Student: The target is an APCDD1 domain-containing protein from Bosea, possibly just one domain of it. Its sequence is: MITAPALALMAMLAPSVRAQDASAALTGNWQGTYVCAQGKTGLTLTIDPQDGREFSGVFQFYAVRENITVPDGCFTVSGRIRSGGAVDIIGSTWIKRPAGYITVDLHGRVGQGGTNMSGTVATPGYGNLCSRFELTRTATKPSVEETCRVEAPVVSFAP

The starting design is a 64-residue minibinder: MKFRKEPGMYLYFDPKTGLEYLSAVFQTTLDPDDIKANLFVRKPGGKFNKLTTDIDEIEKILNR

This is the structural model for those sequences.
């Protein structure tokens, strides 16, 4: 005896998880690569805790196996997440600047599940020096050079 | 103008043509003679576009 249950309930809802609307969902470390005039380059993006849709962080770049002569450098960023998971991350202030380098901007999207971010790399006013970036959220604390760390607020020194 | 072959980023201005060049030189191996490069060109105030990655062509353009 074979029973045929109603299959009309097999329509599963598509995941309704949308990109985060608040910067707290982006907090933490993202690691991957981007491509600019100097070739493929390692990227660690560290995003600070912030309320609302605006956030700050540090963009650190370095050599990768495919491109061994990229110097280490880093600069601060400010960013904004918009509806649909769109993100804009704007290069701001140099912390460690290799000769001849300019900051870059990232324009992209946080993917489903909030673990991937990708998009375009822009150099406003300079033209088509760059192409794309790819980042994955990492649970592992990345190596951040001490010179790339934003100085923490002053703590108590009352001896 | 003189093509700089050390890894790095270099900006050049050619007074004869008024063009600006951006050269990026890098290595994908440990052999310092095995370099790669991207050369970009613009009119001043304009946007850079990639011109060539051929080292011999870059040398001819920048050493003229």
């Amino acid at each position: 005896m074979i029973t045929a249950p109603a299959l009309a309930l097999m329509a599963m809802l598509a995941p309704s998880v949308r990109a985060q609307d608040a910067s707290a969902a982006l907090t933490g470390n993202w690691q991957g690569t981007y491509v600019c005039a100097q070739g493929k380059t390692g990227l660690t993006l560290t995003i600070d805790p912030q309320d609302g849709r605006e956030f700050s962080g540090v963009f650190q770049f370095y050599a990768v196996r495919e491109n061994i002569t990229v110097p280490d450098g880093c600069f601060t960023v400010s960013g904004r997440i918009r509806s649909g998971g769109a993100v804009d991350i704007i290069g701001s202030t140099w912390i460690k600047r290799p000769a001849g380098y300019i900051t870059v901007d990232l324009h992209g999207r946080v993917g489903q599940g909030g673990t991937n971010m990708s998009g375009t790399v822009a150099t406003p006013g300079y033209g088509n020096l760059c192409s794309r970036f790819e980042l994955t959220r990492t649970a592992t604390k990345p190596s951040v050079e001490e010179t790339c760390r934003v100085e923490a607020p002053v703590v108590s020194f009352a001896p | 103008m003189k093509f700089r072959k050390e890894p790095g980023m270099y900006l050049y201005f050619d007074p004869k043509t008024g063009l600006e060049y951006l050269s990026a030189v890098f290595q994908t191996t440990l052999d310092p003679d095995d370099i790669k490069a991207n050369l970009f060109v613009r009119k001043p105030g304009g946007k850079f576009n990639k011109l060539t990655t051929d080292i011999d062509e870059i040398e001819k353009i920048l050493n003229r």

Where does it sit?

Tutor: Against target loops, mainly around A37, I68 and L129. All structures and outcomes here are computed predictions, with no experimental measurement behind them.

Student: Would F26R with F40Y help or hurt the interaction?

Tutor: Hurt badly, by prediction. Both phenylalanines sit on binder strands, F26 against target Q38 and N67, F40 against target A37 and L129. The mutant has no reliable placement. Added charge and a hydroxyl may suit these packing surfaces poorly.

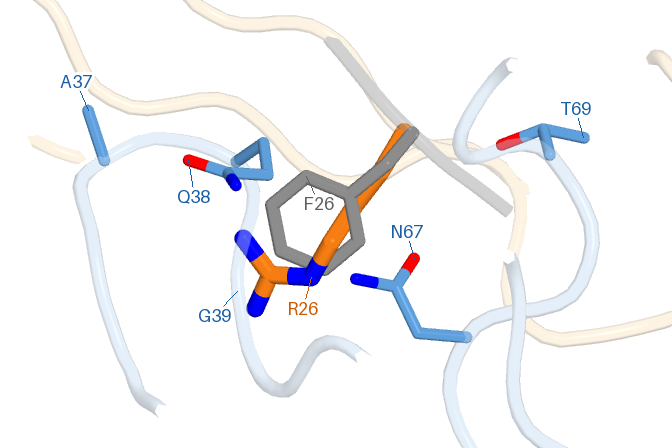
F26R near target Q38 and N67, with the old side chain gray, the new one orange and target residues blue. The close-ups each come from a single predicted structure, whose polar contacts are dashed; a bond that most other predictions lack is treated as absent in the text.

Student: How does R42Q with F48Y compare with the running best?

Tutor: It falls far short in predicted affinity, and its position is uncertain. Binder R42 only grazes the target, whereas the binder's loop residue F48 lies against target Y126 and L129 and makes backbone hydrogen bonds with Y126 and N128. That makes F48Y the likelier culprit.

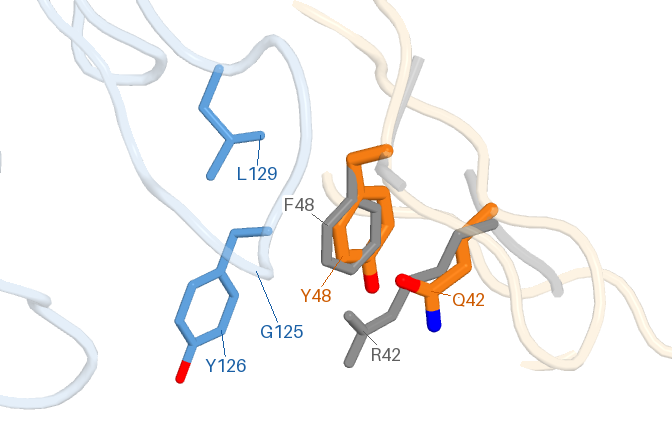
F48Y and R42Q beside target G125, Y126 and L129.

Student: Is A24Q with F40P an upgrade?

Tutor: No, it's a large predicted downgrade, with no convincing fit. Binder A24, on the second strand, nestles against target A37, where glutamine may be too big. Proline removes the ring at 40 and may also disrupt its strand.

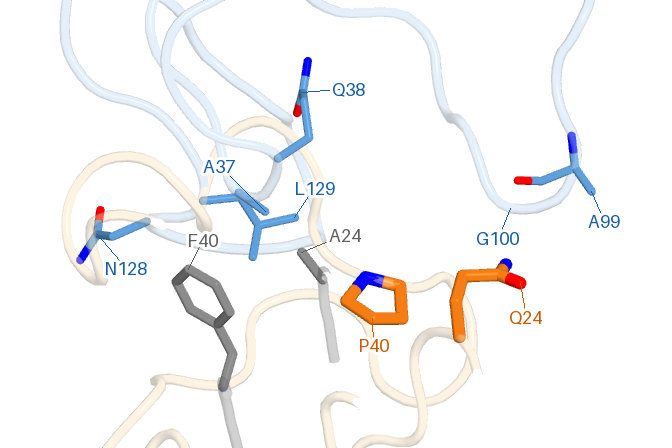
F40P and A24Q, laid onto the earlier pose, near target A37, Q38 and L129.

Student: Could A24S with L30V boost binding?

Tutor: No, it likely reduces predicted binding. Serine gains a hydrogen bond to the backbone of target A37, but the shorter valine, in a binder loop, scarcely reaches target I68, which leucine packs against. A new hydrogen bond doesn't guarantee a better design.

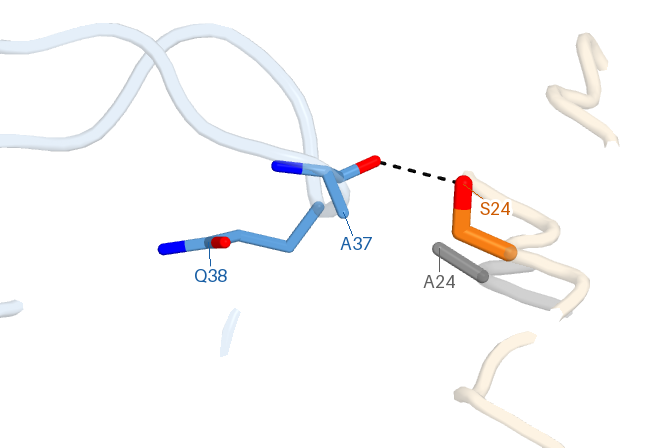
A24S beside target A37 and Q38.

Student: Would F26Q with F48Y help or hurt?

Tutor: Hurt severely, the prediction says, leaving no dependable arrangement. Glutamine gives up the ring against target Q38 and N67, and tyrosine again adds a hydroxyl by target Y126 and L129. Either could be responsible.

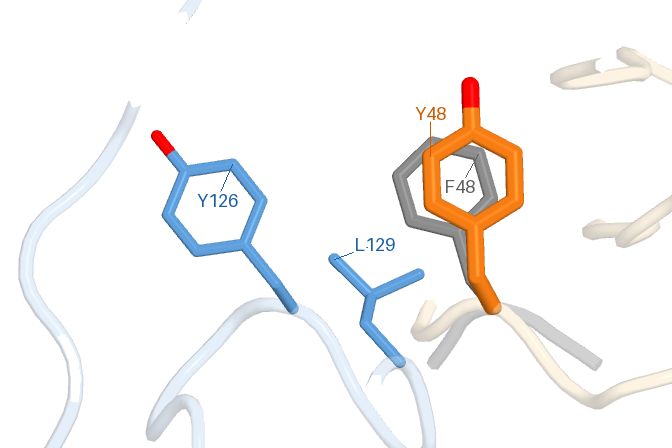
F48Y beside target Y126 and L129.

Student: How does L22Y with F40M measure up?

Tutor: Far below the running best in predicted affinity, with its placement unresolved. The binder's strand residues L22 and F40 both touch target L129. A bulkier, more polar tyrosine and a flexible methionine may fit that nonpolar patch less well.

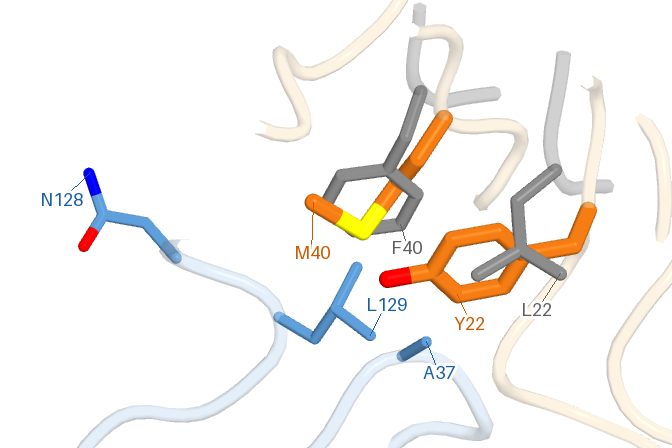
F40M and L22Y, laid onto the earlier pose, near target A37, N128 and L129.

Student: Is K47H with F48N an upgrade?

Tutor: No, it's a steep computed downgrade, and no trustworthy complex emerges. The binder's loop residue K47 rests on target G127. Next door, small polar asparagine probably cannot replace phenylalanine's cover of target Y126 and L129.

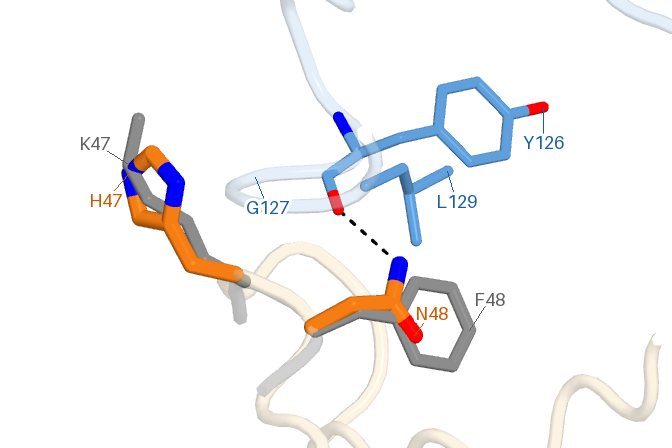
F48N and K47H beside target Y126, G127 and L129.

Student: Could P7I with L22F strengthen binding?

Tutor: No, binding is expected to weaken. Isoleucine keeps proline's loop contact with target T69, and phenylalanine reaches target A37 as well as L129. But binder M9, F26 and Q27 lose packing on target A37, N67 and I68 respectively, perhaps because the added bulk shifts the binder.

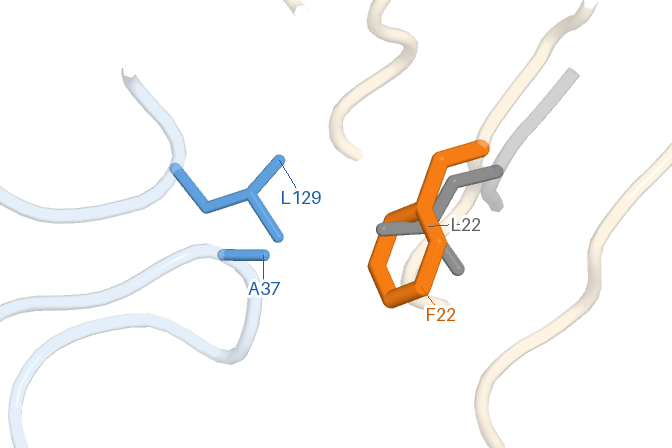
L22F beside target A37 and L129.

Student: Would M9Q with K47A help or hurt?

Tutor: Hurt, as modelled. Binder M9, on the first strand, packs against target A37, G100 and Y101, while glutamine only brushes Q38 and Y101. Alanine also loosens the contact with target G127. Binder F26 picks up target G39, apparently too little to compensate.

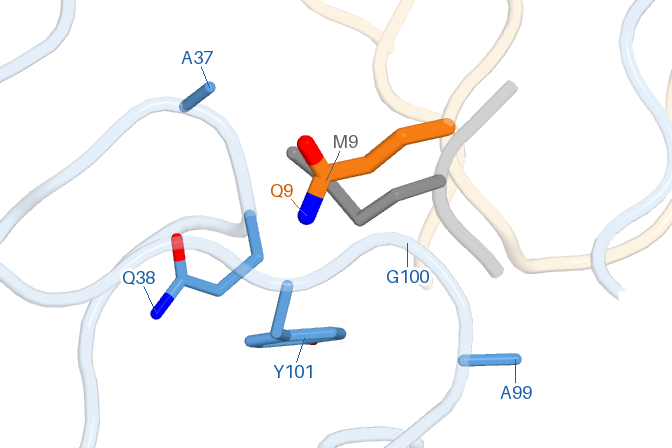
M9Q near target A37, Q38, G100 and Y101.

Student: How does L30D with K47D compare?

Tutor: It outperforms the running best in predicted affinity, so both edits carry forward. The contacts don't explain why: binder D47 rests on target G127 as lysine does, D30 hardly meets target I68, and binder L22 loses target L129. The added negative charge might matter.

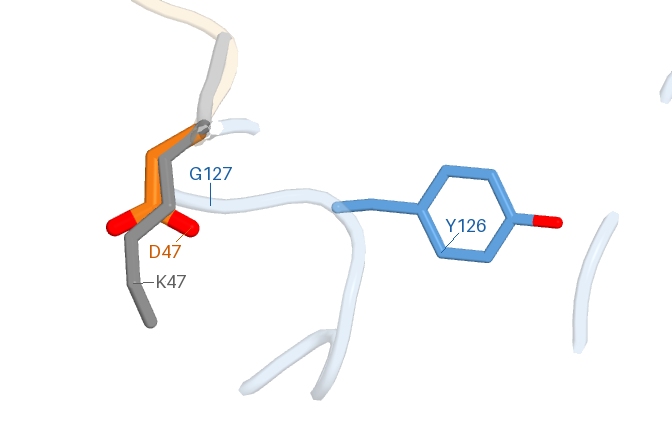
K47D beside target Y126 and G127.

Student: Is V25I with T29Y an upgrade on that?

Tutor: Yes, it's a predicted upgrade and the new running best. The binder's strand position 25 goes from no steady contact to grazing target T69. In the following loop, T29 only skims target I68, but Y29 packs against target R65 and makes a backbone hydrogen bond with it. Binder D30 now forms a salt bridge with R65 too. Binder M9 and A24 trade target A37 for Q38, and target T69 packs against binder F26 instead of Q27. The new hold on R65 plausibly drives the gain.

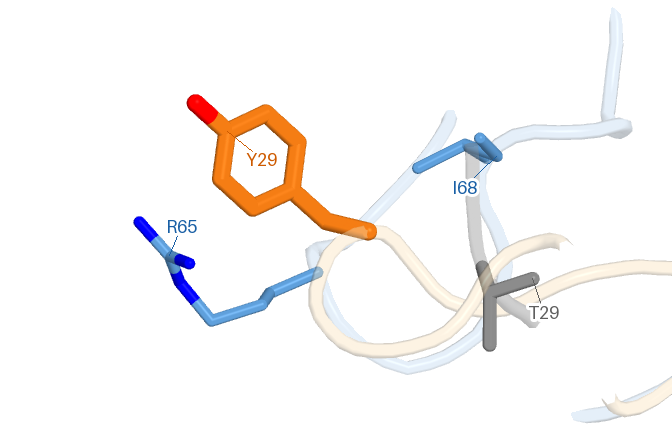
T29Y beside target R65 and I68.

Student: Could N38Y with D47N boost binding?

Tutor: No, predicted binding drops sharply, with no settled position. Binder N38, on the third strand, hydrogen-bonds to the backbone of target A37, and tyrosine may be too large there. D47N also removes a charge beside target G127.

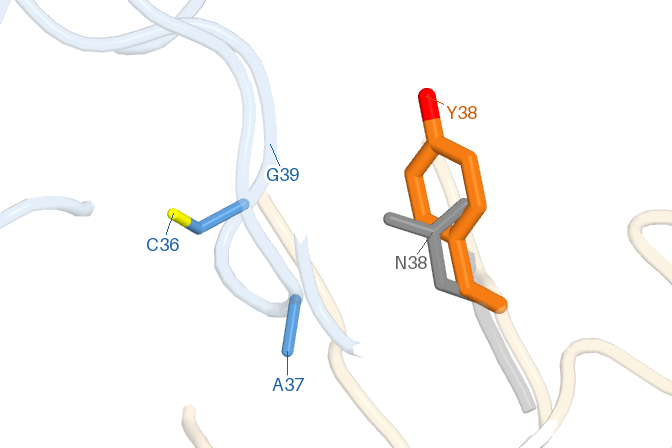
N38Y, laid onto the earlier pose, near target C36, A37 and G39.

Student: Would A24E with F26I help or hurt?

Tutor: Hurt greatly, by prediction, and the fit becomes unreliable. Glutamate brings bulk and charge where alanine meets target Q38. Branched isoleucine may not reproduce the flat ring's packing across target Q38, G39, N67 and T69.

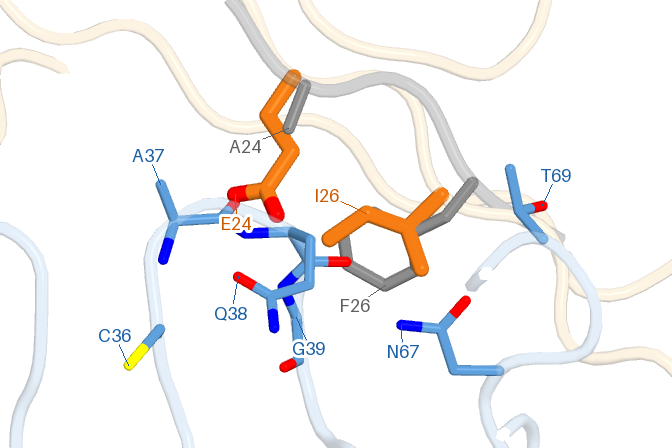
F26I and A24E, laid onto the earlier pose, near target A37, Q38, N67 and T69.

Student: How does M9H with Q27T compare?

Tutor: Its computed affinity falls far short. Histidine keeps target Y101 and hydrogen-bonds to the G100 backbone, but loses Q38. At the binder's loop position 27, threonine retains glutamine's backbone bonds to target I68 and T69 but no longer packs on I68. The lost packing may matter, though the drop is larger than the contacts suggest.

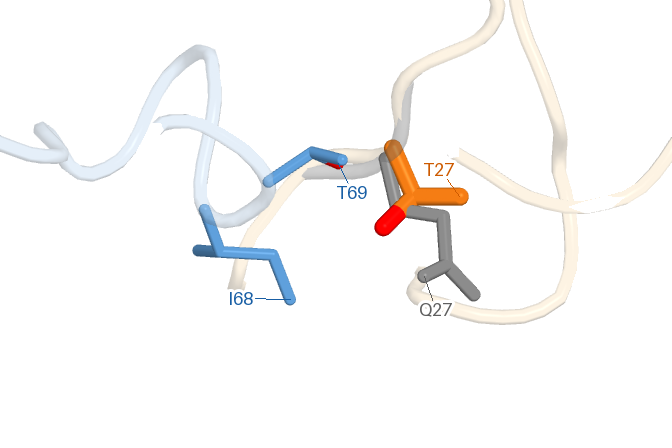
Q27T beside target I68 and T69.

Student: Is P7N with F40M an upgrade?

Tutor: No, it's a major predicted downgrade, without a credible placement. Asparagine replaces the rigid proline against target T69, and methionine again replaces the ring over target A37 and L129. Both mutants with F40M fare badly, casting suspicion on it.

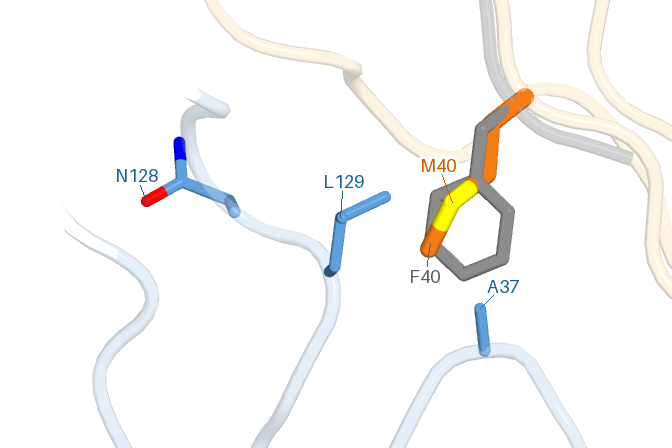
F40M, laid onto the earlier pose, near target A37, N128 and L129.

Student: Could A24Y with T28Y improve binding?

Tutor: No, modelled binding is much weaker and the arrangement uncertain. Two large rings replace small side chains, binder A24 against target Q38 and the loop residue T28 against target E66. Crowding is a reasonable guess.

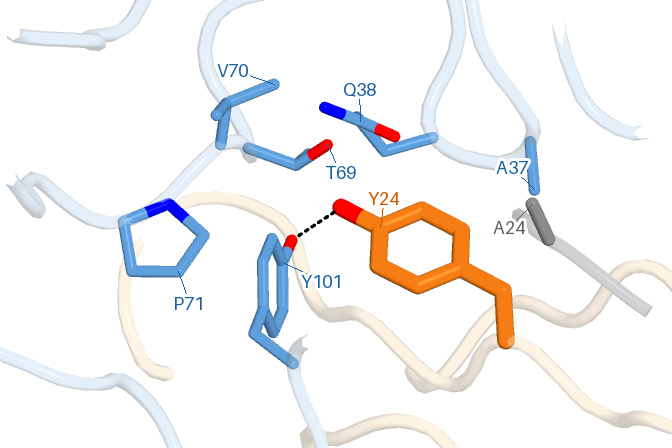
A24Y near target A37, Q38, T69 and Y101.

Student: Would Y29D with D30Y help or hurt?

Tutor: Hurt, according to the prediction. Binder D29 keeps the backbone bond and packing with target R65, takes over the salt bridge and adds target I68. But Y30 only grazes target R65 and E66. The order of ring and acid seems to matter, beyond simply having a salt bridge.

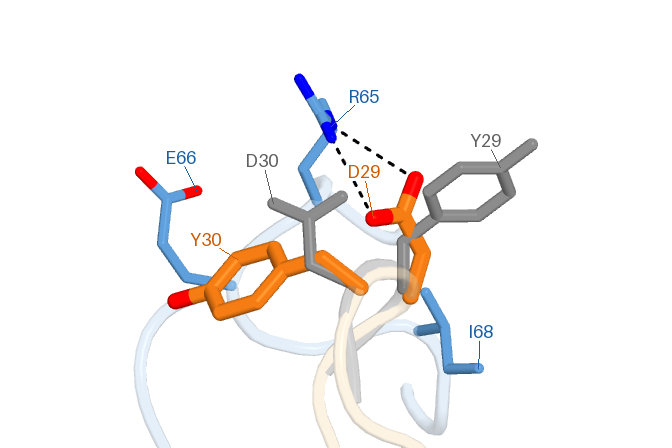
Y29D and D30Y beside target R65, E66 and I68.

Student: How does Q27N with F48L compare?

Tutor: It falls well short in predicted affinity, and where it sits is unclear. Both positions make backbone bonds to the target, and both side chains shrink. Asparagine may lose the reach to target I68, and leucine may cover target Y126 and L129 less well.

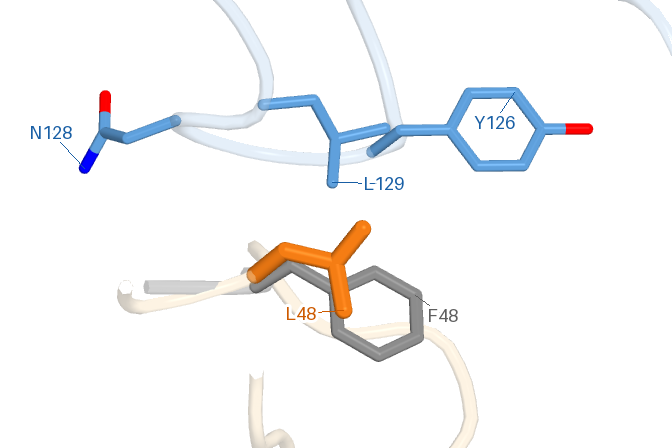
F48L, laid onto the earlier pose, near target Y126, N128 and L129.

Student: Is F26H with N38A an upgrade?

Tutor: Yes, it's a predicted upgrade, and both edits stay. Histidine keeps a flat ring on target N67 and T69 but lets go of Q38 and G39. Alanine gives up the hydrogen bond to target A37, while binder M9 regains packing there. The contacts don't clearly explain the gain. Perhaps a polar ring suits its polar neighbors, or the smaller side chains let the binder settle.

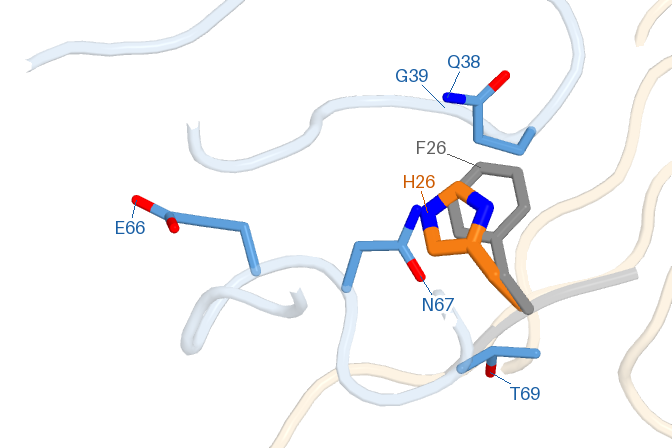
F26H near target Q38, G39, N67 and T69.

Student: Which design is best overall?

Tutor: That last mutant, carrying V25I, F26H, T29Y, L30D, N38A and K47D. It is predicted to bind far better than the start, with a confidently modelled interface. Its sequence is: MKFRKEPGMYLYFDPKTGLEYLSAIHQTYDDPDDIKAALFVRKPGGDFNKLTTDIDEIEKILNR

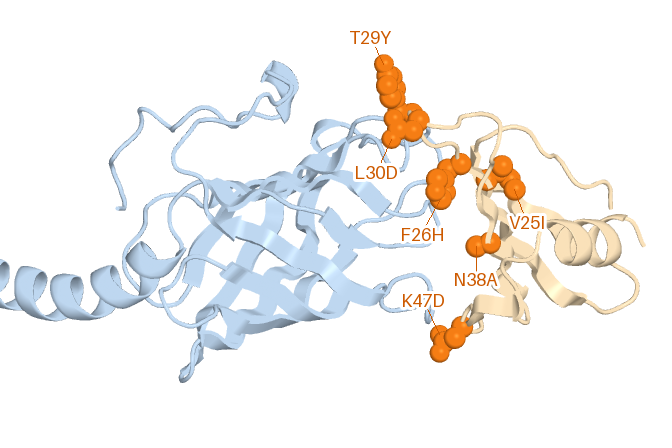
The final complex, with the target pale blue, the binder pale orange and side chains that differ from the start as orange spheres.

Student: So what does this target want from a binder?

Tutor: The predictions favor backbone pairing with two loops, supported by packing. Binder Q27 and Y29 pair with target I68 and R65, with an acid at 30 for R65 and a flat ring at 26 against target N67 and T69. Binder F48 pairs with target Y126 and N128, while D47 and N49 hydrogen-bond to target G127 and N128.

They also favor phenylalanine at binder 40 and 48 over target L129, methionine at 9 against target A37, Q38 and Y101, and alanine at 24 and 38. Avoid bulk at those two small positions, replacing either phenylalanine, shortening Q27, or trading packing for a hydrogen bond at 9. Since the edits all come in pairs, each single-position preference remains an inference.